User: An aspartate on a helix of this target, an ankyrin from Gammaproteobacteria, is held by an arginine from each chain of an antibody Fv. How should I read mutations around that site?

Target: MTDKNEQGIANFAALKTAIVNGEEKLIKELLSKQPMQELEKGYLLDLAKMNDNRDIIKLIEDIPEQK

Starting antibody: VH: QVQLQQSGPRLVRPSQTLSLTCAISGDSVSGSLIAWSWIRQSPSRGLEWLGRTFGRKTWANDYAVSVKSRITVNPDTSRNQFTLQLNSVTPEDTALYYCAREYFDLDAPFSFYFDYWGQGTLVTVSS VL: QSALTQPASVSGSPGQSITISCTGTSSNIGGINTVNWYQQHPDKAPKVLLYEVSKRPSGVSSRFSGSKSGNTASLTISGLQAEDQADYHCSSRASGSHFVFGGGTKLTVL

Predicted complex (target, then binder):
């Protein structure tokens, strides 16, 4: 399902790319608009950890989860 | 091109530590956007992911709940390998153990899969 | 017990299509599209057939296709061939950065 939140899906793909490219400011802008499903957050956290960027790891860890 | 070569004992006694090594050629254990996993297989449980290590300078681990209290997975950058230690084994730990590389396809939103596997090491836990 | 449920075995004749199911929960398969399928011939390590539900890595035949509906993913093999006789495993990401596998399905071609 999509969504209704087409912006949410586009933002998730943009978050993935920003994490891989280390674009911390863009991540902050994208995050201010979206709570996130647990599995989606876990996936992004894995990407951040595999890229070994501690500042970005902390940003992703702090994403609020949608219950 | 990438090859994972496993080594380690095939027989381990109960209560001892199972230790296996996975040597990597054609890639670096400290590469970005990859992770290194141990997966085991038995007739009764099928494939079972045990845990992984990943990172470049700062290393992280994730472990399956079922073995979390007994498992350690460590990289060895100087030898370009990673290891499994599973403490306090019982006969239920008898299985074919694989090491595997977790690969991320950057062109897809949620893609990651185990693209290279070692040859497998059958470990029997028995007196 | 496997976190994901697959039939223990399926069979088909050469040329036919068969489907293997993989059922989980909203905490894994039903969550995001992280279902992968692996083929394993006897005495060999698994080899990825599909990832992200339906995507094929380079070199995998288009006879292999995948889909998902709700908490159930499906692998379909069309134009069944003798070399398709193997074990098939589904996997999914699960909460907490974990991975789970199905119990495996033995496909017999006859």

Model: Compare each candidate with the incumbent, the best design so far, on which it is built. Every structure, gain, loss and tie here is a computational estimate, not a measurement. Numbering is sequential along each chain; antibody residues are marked heavy or light, and the rest are the target's.

User: Heavy R52 in CDR-H2 forms a salt bridge with that aspartate, D46, and heavy F110 in CDR-H3 rests against F12 and Y43. What do heavy R52H and F110V do together?

Model: The candidate ranks far worse, and its pose is uncertain. Losing charge and aromatic surface could both matter, but their effects cannot be separated.

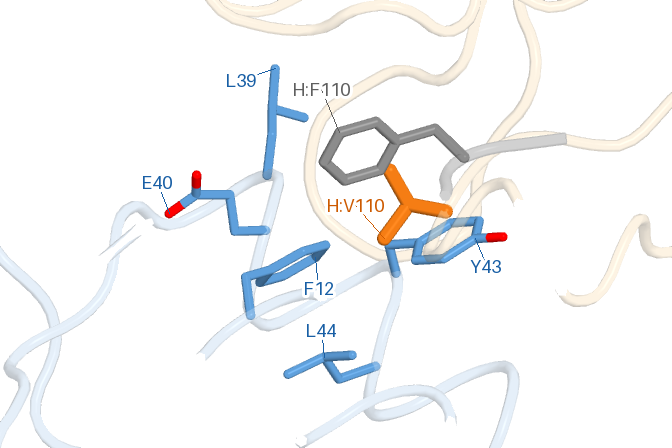
Heavy F110V laid onto the earlier pose near F12, E40 and Y43, with the old side chain gray, the new orange and target residues blue. Each close-up shows one of several predicted models, with close polar atoms joined by dashes; only those that persist from model to model count as bonds in the text.

User: What about heavy R56M with light S97H? The arginine contacts D52, and the CDR-L3 serine hydrogen-bonds to D46.

Model: Predicted affinity is about the same. The methionine grazes M50 and the histidine meets G42. Other new contacts, with E38, L39 and K49, may offset the losses.

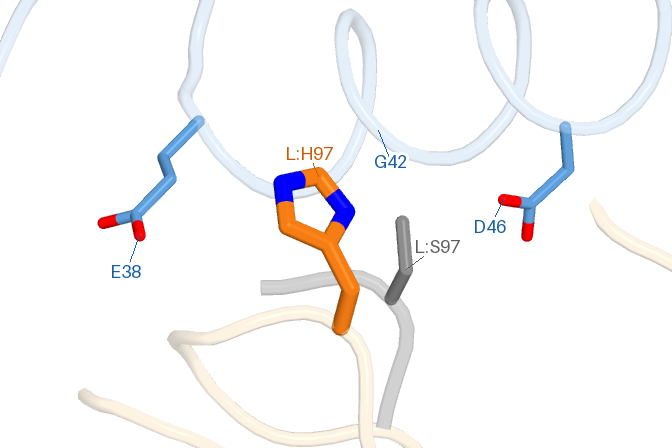
Light S97H with E38, G42 and D46.

User: Heavy L33 in CDR-H1 brushes V20, L47 and M50. How does heavy L33I fare?

Model: It ranks about level. Isoleucine settles against V20, while light S97 loses its bond to D46, possibly an even trade.

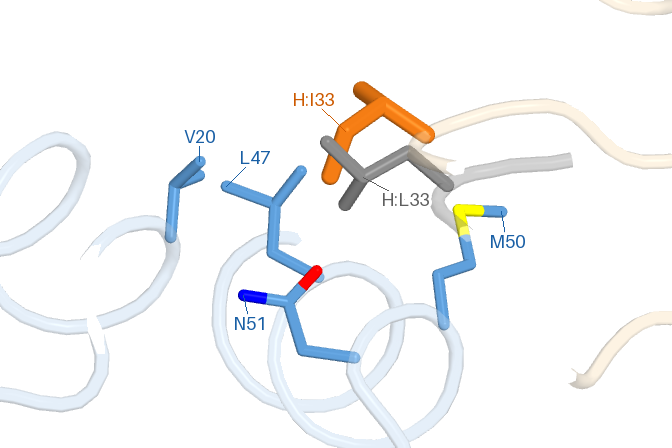
Heavy L33I beside V20, L47, M50 and N51.

User: And light S95G, where the serine skims E38 and L39?

Model: The ranking hardly moves. Glycine stays near E38, and light S97 again loses its D46 bond, suggesting neither serine contributes much.

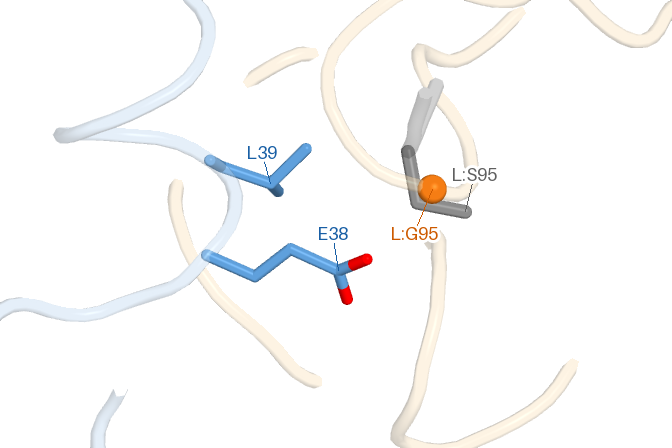
Light S95G near E38 and L39.

User: Heavy I34 grazes M50, and heavy A60 has no lasting contact. What happens with heavy I34V and A60Y?

Model: Predicted affinity is far higher, and both mutations enter the incumbent. Valine still only grazes M50, whereas tyrosine lies against K49 and hydrogen-bonds to D52. Its reach is a plausible explanation, though this pair does not isolate it.

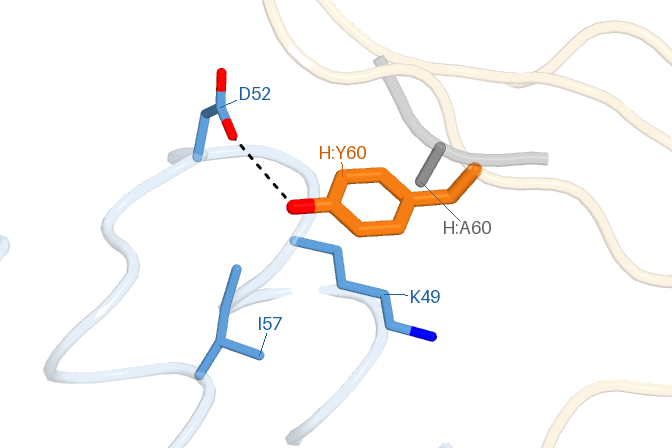
Heavy A60Y with K49, D52 and I57.

User: Heavy P109 now lightly contacts K16 and Y43, and light S97 bonds to D46. What of heavy P109M plus light S97Y?

Model: They roughly tie with the incumbent. Methionine reaches I9 and F12, with a backbone hydrogen bond to K16. However, the new tyrosine finds no steady partner and heavy Y60 loses its D52 bond, perhaps cancelling the gain.

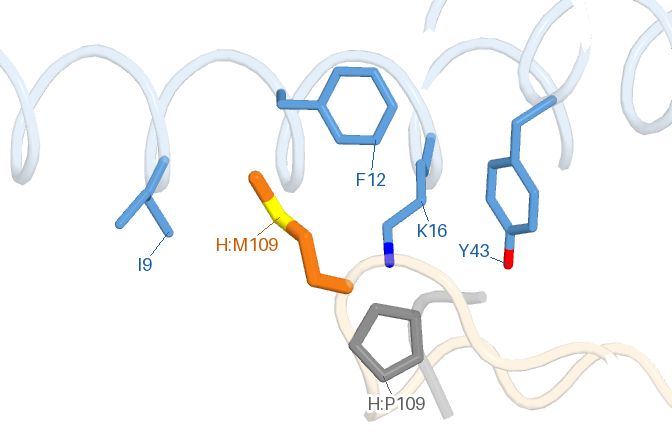
Heavy P109M among I9, F12, K16 and Y43.

User: Heavy K57 sits just within reach of D52. Does heavy K57H matter?

Model: Predicted affinity is essentially unchanged. Histidine is equally peripheral, so the lysine's charge probably adds little.

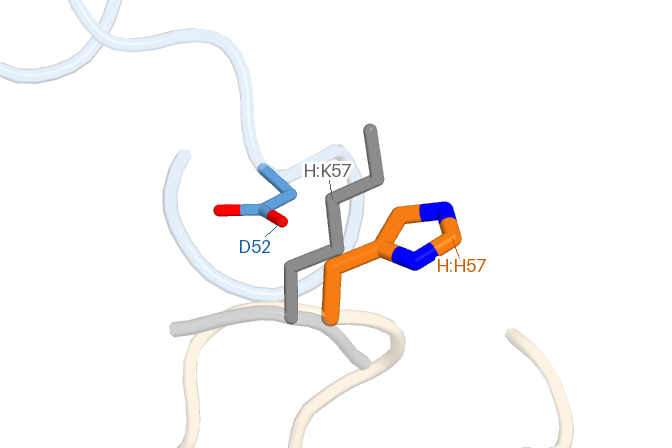
Heavy K57H beside D52.

User: Take heavy L33N with F112W. The leucine brushes M50, and the CDR-H3 phenylalanine leans on Y43.

Model: This candidate ranks about the same. Asparagine skims M50 and N51, and tryptophan covers Y43 and D46. Heavy Y60 loses its D52 bond, which may balance the added surface.

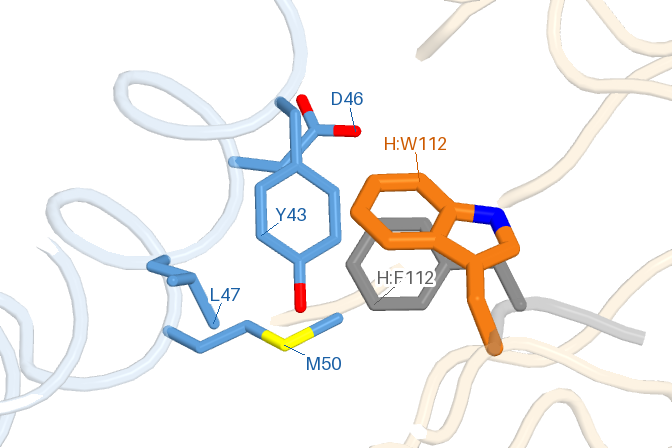
Heavy F112W with Y43, D46, L47 and M50.

User: What if heavy F112A removes that ring from Y43?

Model: It ranks better and becomes the incumbent. Alanine scarcely reaches Y43, so the contacts do not explain the gain. A small residue may let the loop settle more comfortably than either aromatic does.

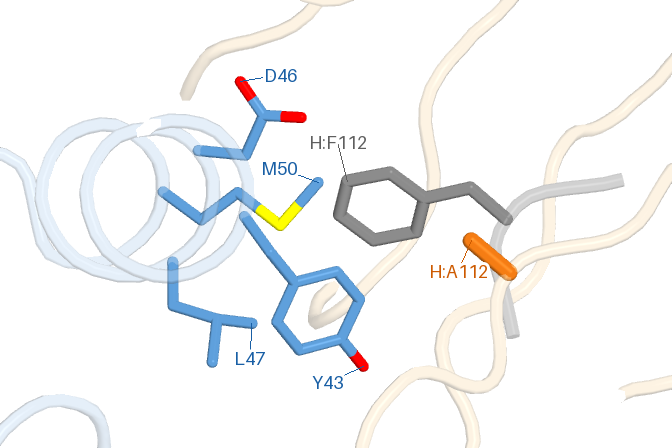
Heavy F112A with Y43, D46, L47 and M50.

User: Heavy F54 in CDR-H2 lies across K49 and M50. How does heavy F54P compare?

Model: Predicted affinity is lower. Proline keeps M50 but gives up K49, and heavy T58 loses its bonds to D52, although heavy R56 and Y60 gain contacts. Proline probably both covers less surface and distorts the loop.

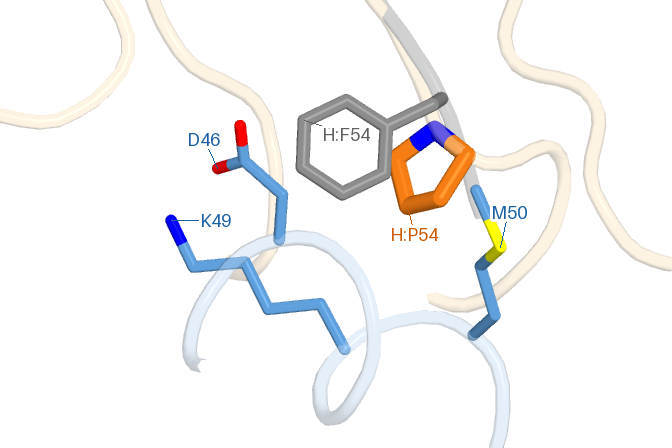
Heavy F54P near D46, K49 and M50.

User: Heavy Y60 touches K49 and bonds to D52. What does heavy Y60K do?

Model: It ranks worse, even though lysine keeps the K49 contact and forms a salt bridge with D52. An exposed charge pair may not repay the loss of a rigid ring, especially beside the positive K49.

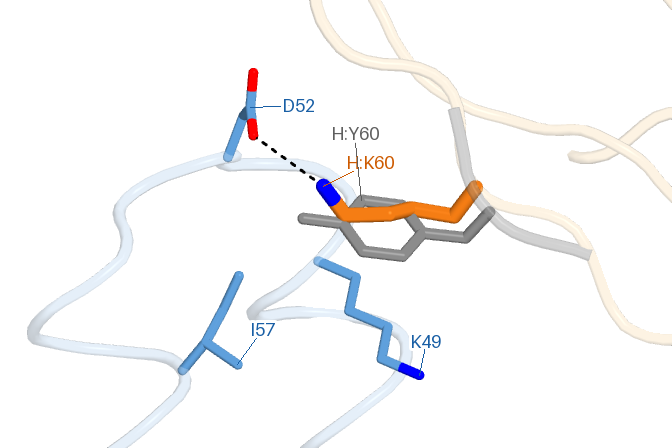
Heavy Y60K with K49, D52 and I57.

User: Suppose heavy Y60L replaces that tyrosine while light R93V replaces the CDR-L3 arginine, which rests on Y43 and pairs with D46.

Model: Predicted affinity is far lower, and no reliable pose emerges. Neither new side chain can hydrogen-bond to an aspartate, a likely cost, but the blame cannot be divided.

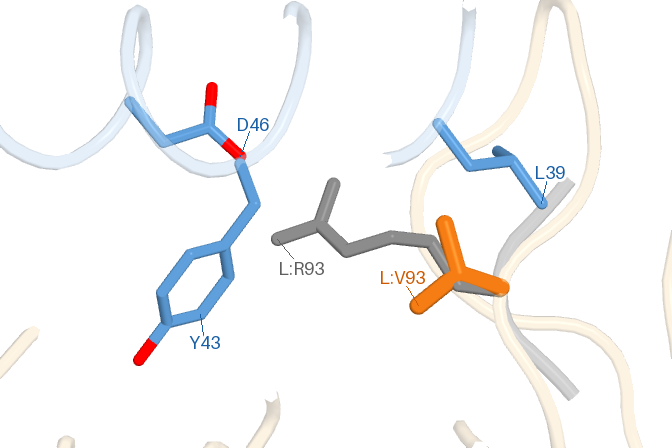
Light R93V near L39, Y43 and D46.

User: And heavy Y60G alone, removing the side chain that meets K49 and D52?

Model: The candidate ranks far worse. Glycine makes no stable contact, which supports the tyrosine as the main source of the earlier paired gain.

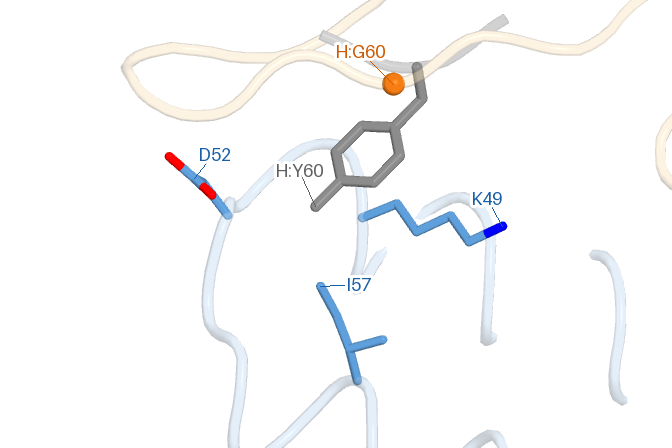
Heavy Y60G with K49, D52 and I57.

User: Back at the lysine that grazes D52, what about heavy K57N?

Model: There is no clear change in rank. Asparagine also just brushes D52, consistent with a tolerant edge position.

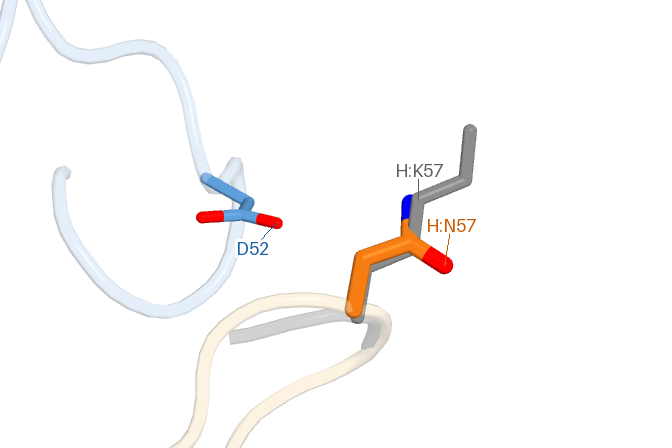
Heavy K57N beside D52.

User: Heavy R52 pairs with D46, and heavy Y60 engages K49 and D52. What follows from heavy R52L with Y60F?

Model: Predicted affinity is far lower. The antibody adopts a different pose, with leucine making no lasting contact and phenylalanine against V20, L47 and M50. The lost salt bridge and hydroxyl may help set the orientation, though neither is tested alone.

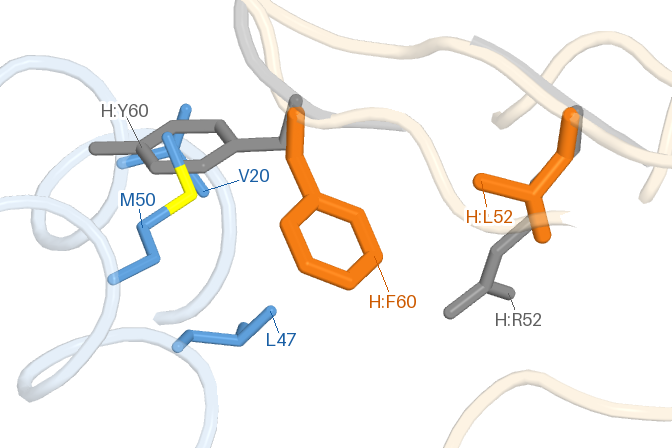
Heavy Y60F and R52L, with the old binder laid onto the new pose and V20, L47 and M50 drawn.

User: Heavy L106 in CDR-H3 contacts V20 and L47 and has a backbone bond with K16. How does heavy L106D do?

Model: It ranks alongside the incumbent. Aspartate only skims K16, but heavy D105 gains a backbone bond there and heavy P109 shifts from K16 to F12. The loop seems to compensate, even as heavy F110 leaves Y43.

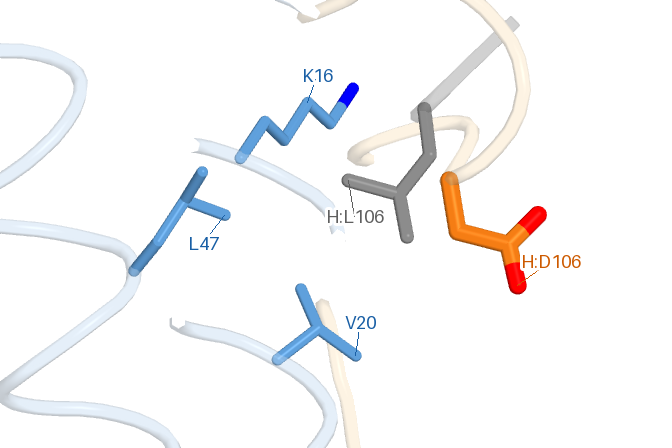
Heavy L106D near K16, V20 and L47.

User: What does heavy K57R make of the lysine's faint contact with D52?

Model: Predicted affinity stays about level. Arginine forms a salt bridge with D52 and bonds to its backbone, but the cost of ordering a flexible side chain and shedding water may absorb the benefit.

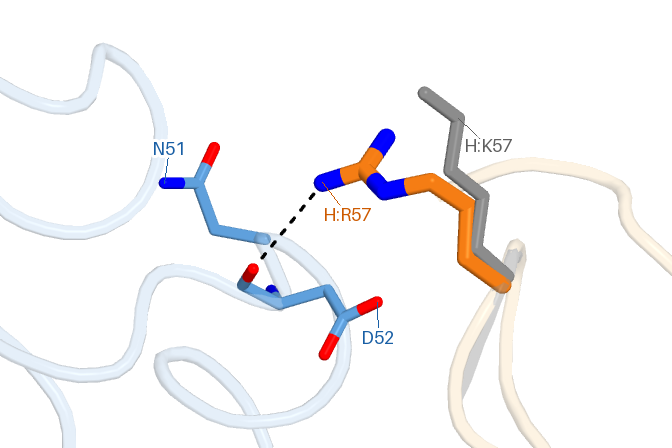
Heavy K57R with N51 and D52.

User: Heavy S111 has a backbone hydrogen bond with Y43. What about heavy S111G?

Model: Predicted affinity is higher, making this the incumbent. The backbone bond survives, and heavy E102 no longer sits close to D46. Glycine may let the loop adjust and ease that repulsion between negative charges.

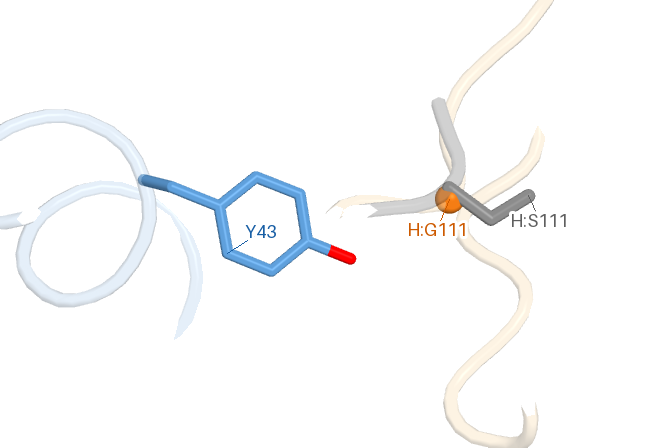
Heavy S111G beside Y43.

User: Which design is best overall, and what does this target want?

Model: The best carries heavy I34V, A60Y, S111G and F112A. It ranks far better than the start, with a confidently predicted interface.

Final antibody: VH: QVQLQQSGPRLVRPSQTLSLTCAISGDSVSGSLVAWSWIRQSPSRGLEWLGRTFGRKTWYNDYAVSVKSRITVNPDTSRNQFTLQLNSVTPEDTALYYCAREYFDLDAPFGAYFDYWGQGTLVTVSS VL: QSALTQPASVSGSPGQSITISCTGTSSNIGGINTVNWYQQHPDKAPKVLLYEVSKRPSGVSSRFSGSKSGNTASLTISGLQAEDQADYHCSSRASGSHFVFGGGTKLTVL

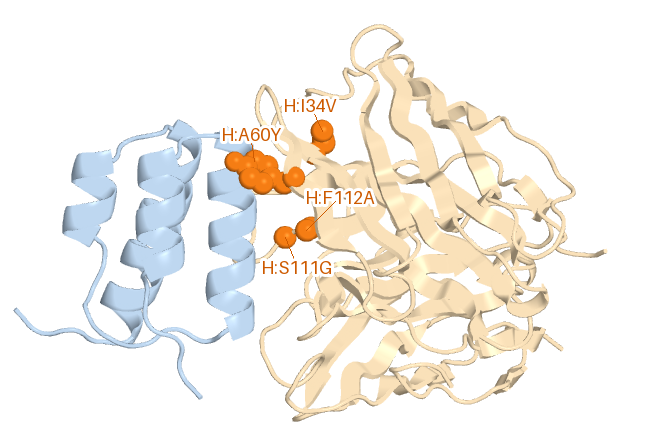
The final complex, with the target pale blue, the binder pale orange and side chains that differ from the start as orange spheres.

The predictions favor tyrosine at heavy 60, spanning K49 and D52, and phenylalanine at heavy 54, over K49 and M50. They also favor keeping heavy R52 and light R93 against D46, and heavy F110 against F12 and Y43, though that evidence comes only from paired mutations. Beside Y43, small residues do best: glycine at heavy 111 and alanine at heavy 112.

Heavy 33, 56, 57, 106 and 109 and light 95 and 97 appear tolerant, and extra contacts there bring no clear predicted gain. The changes to avoid are proline at heavy 54, lysine or glycine at heavy 60, and combinations that take an arginine away from D46.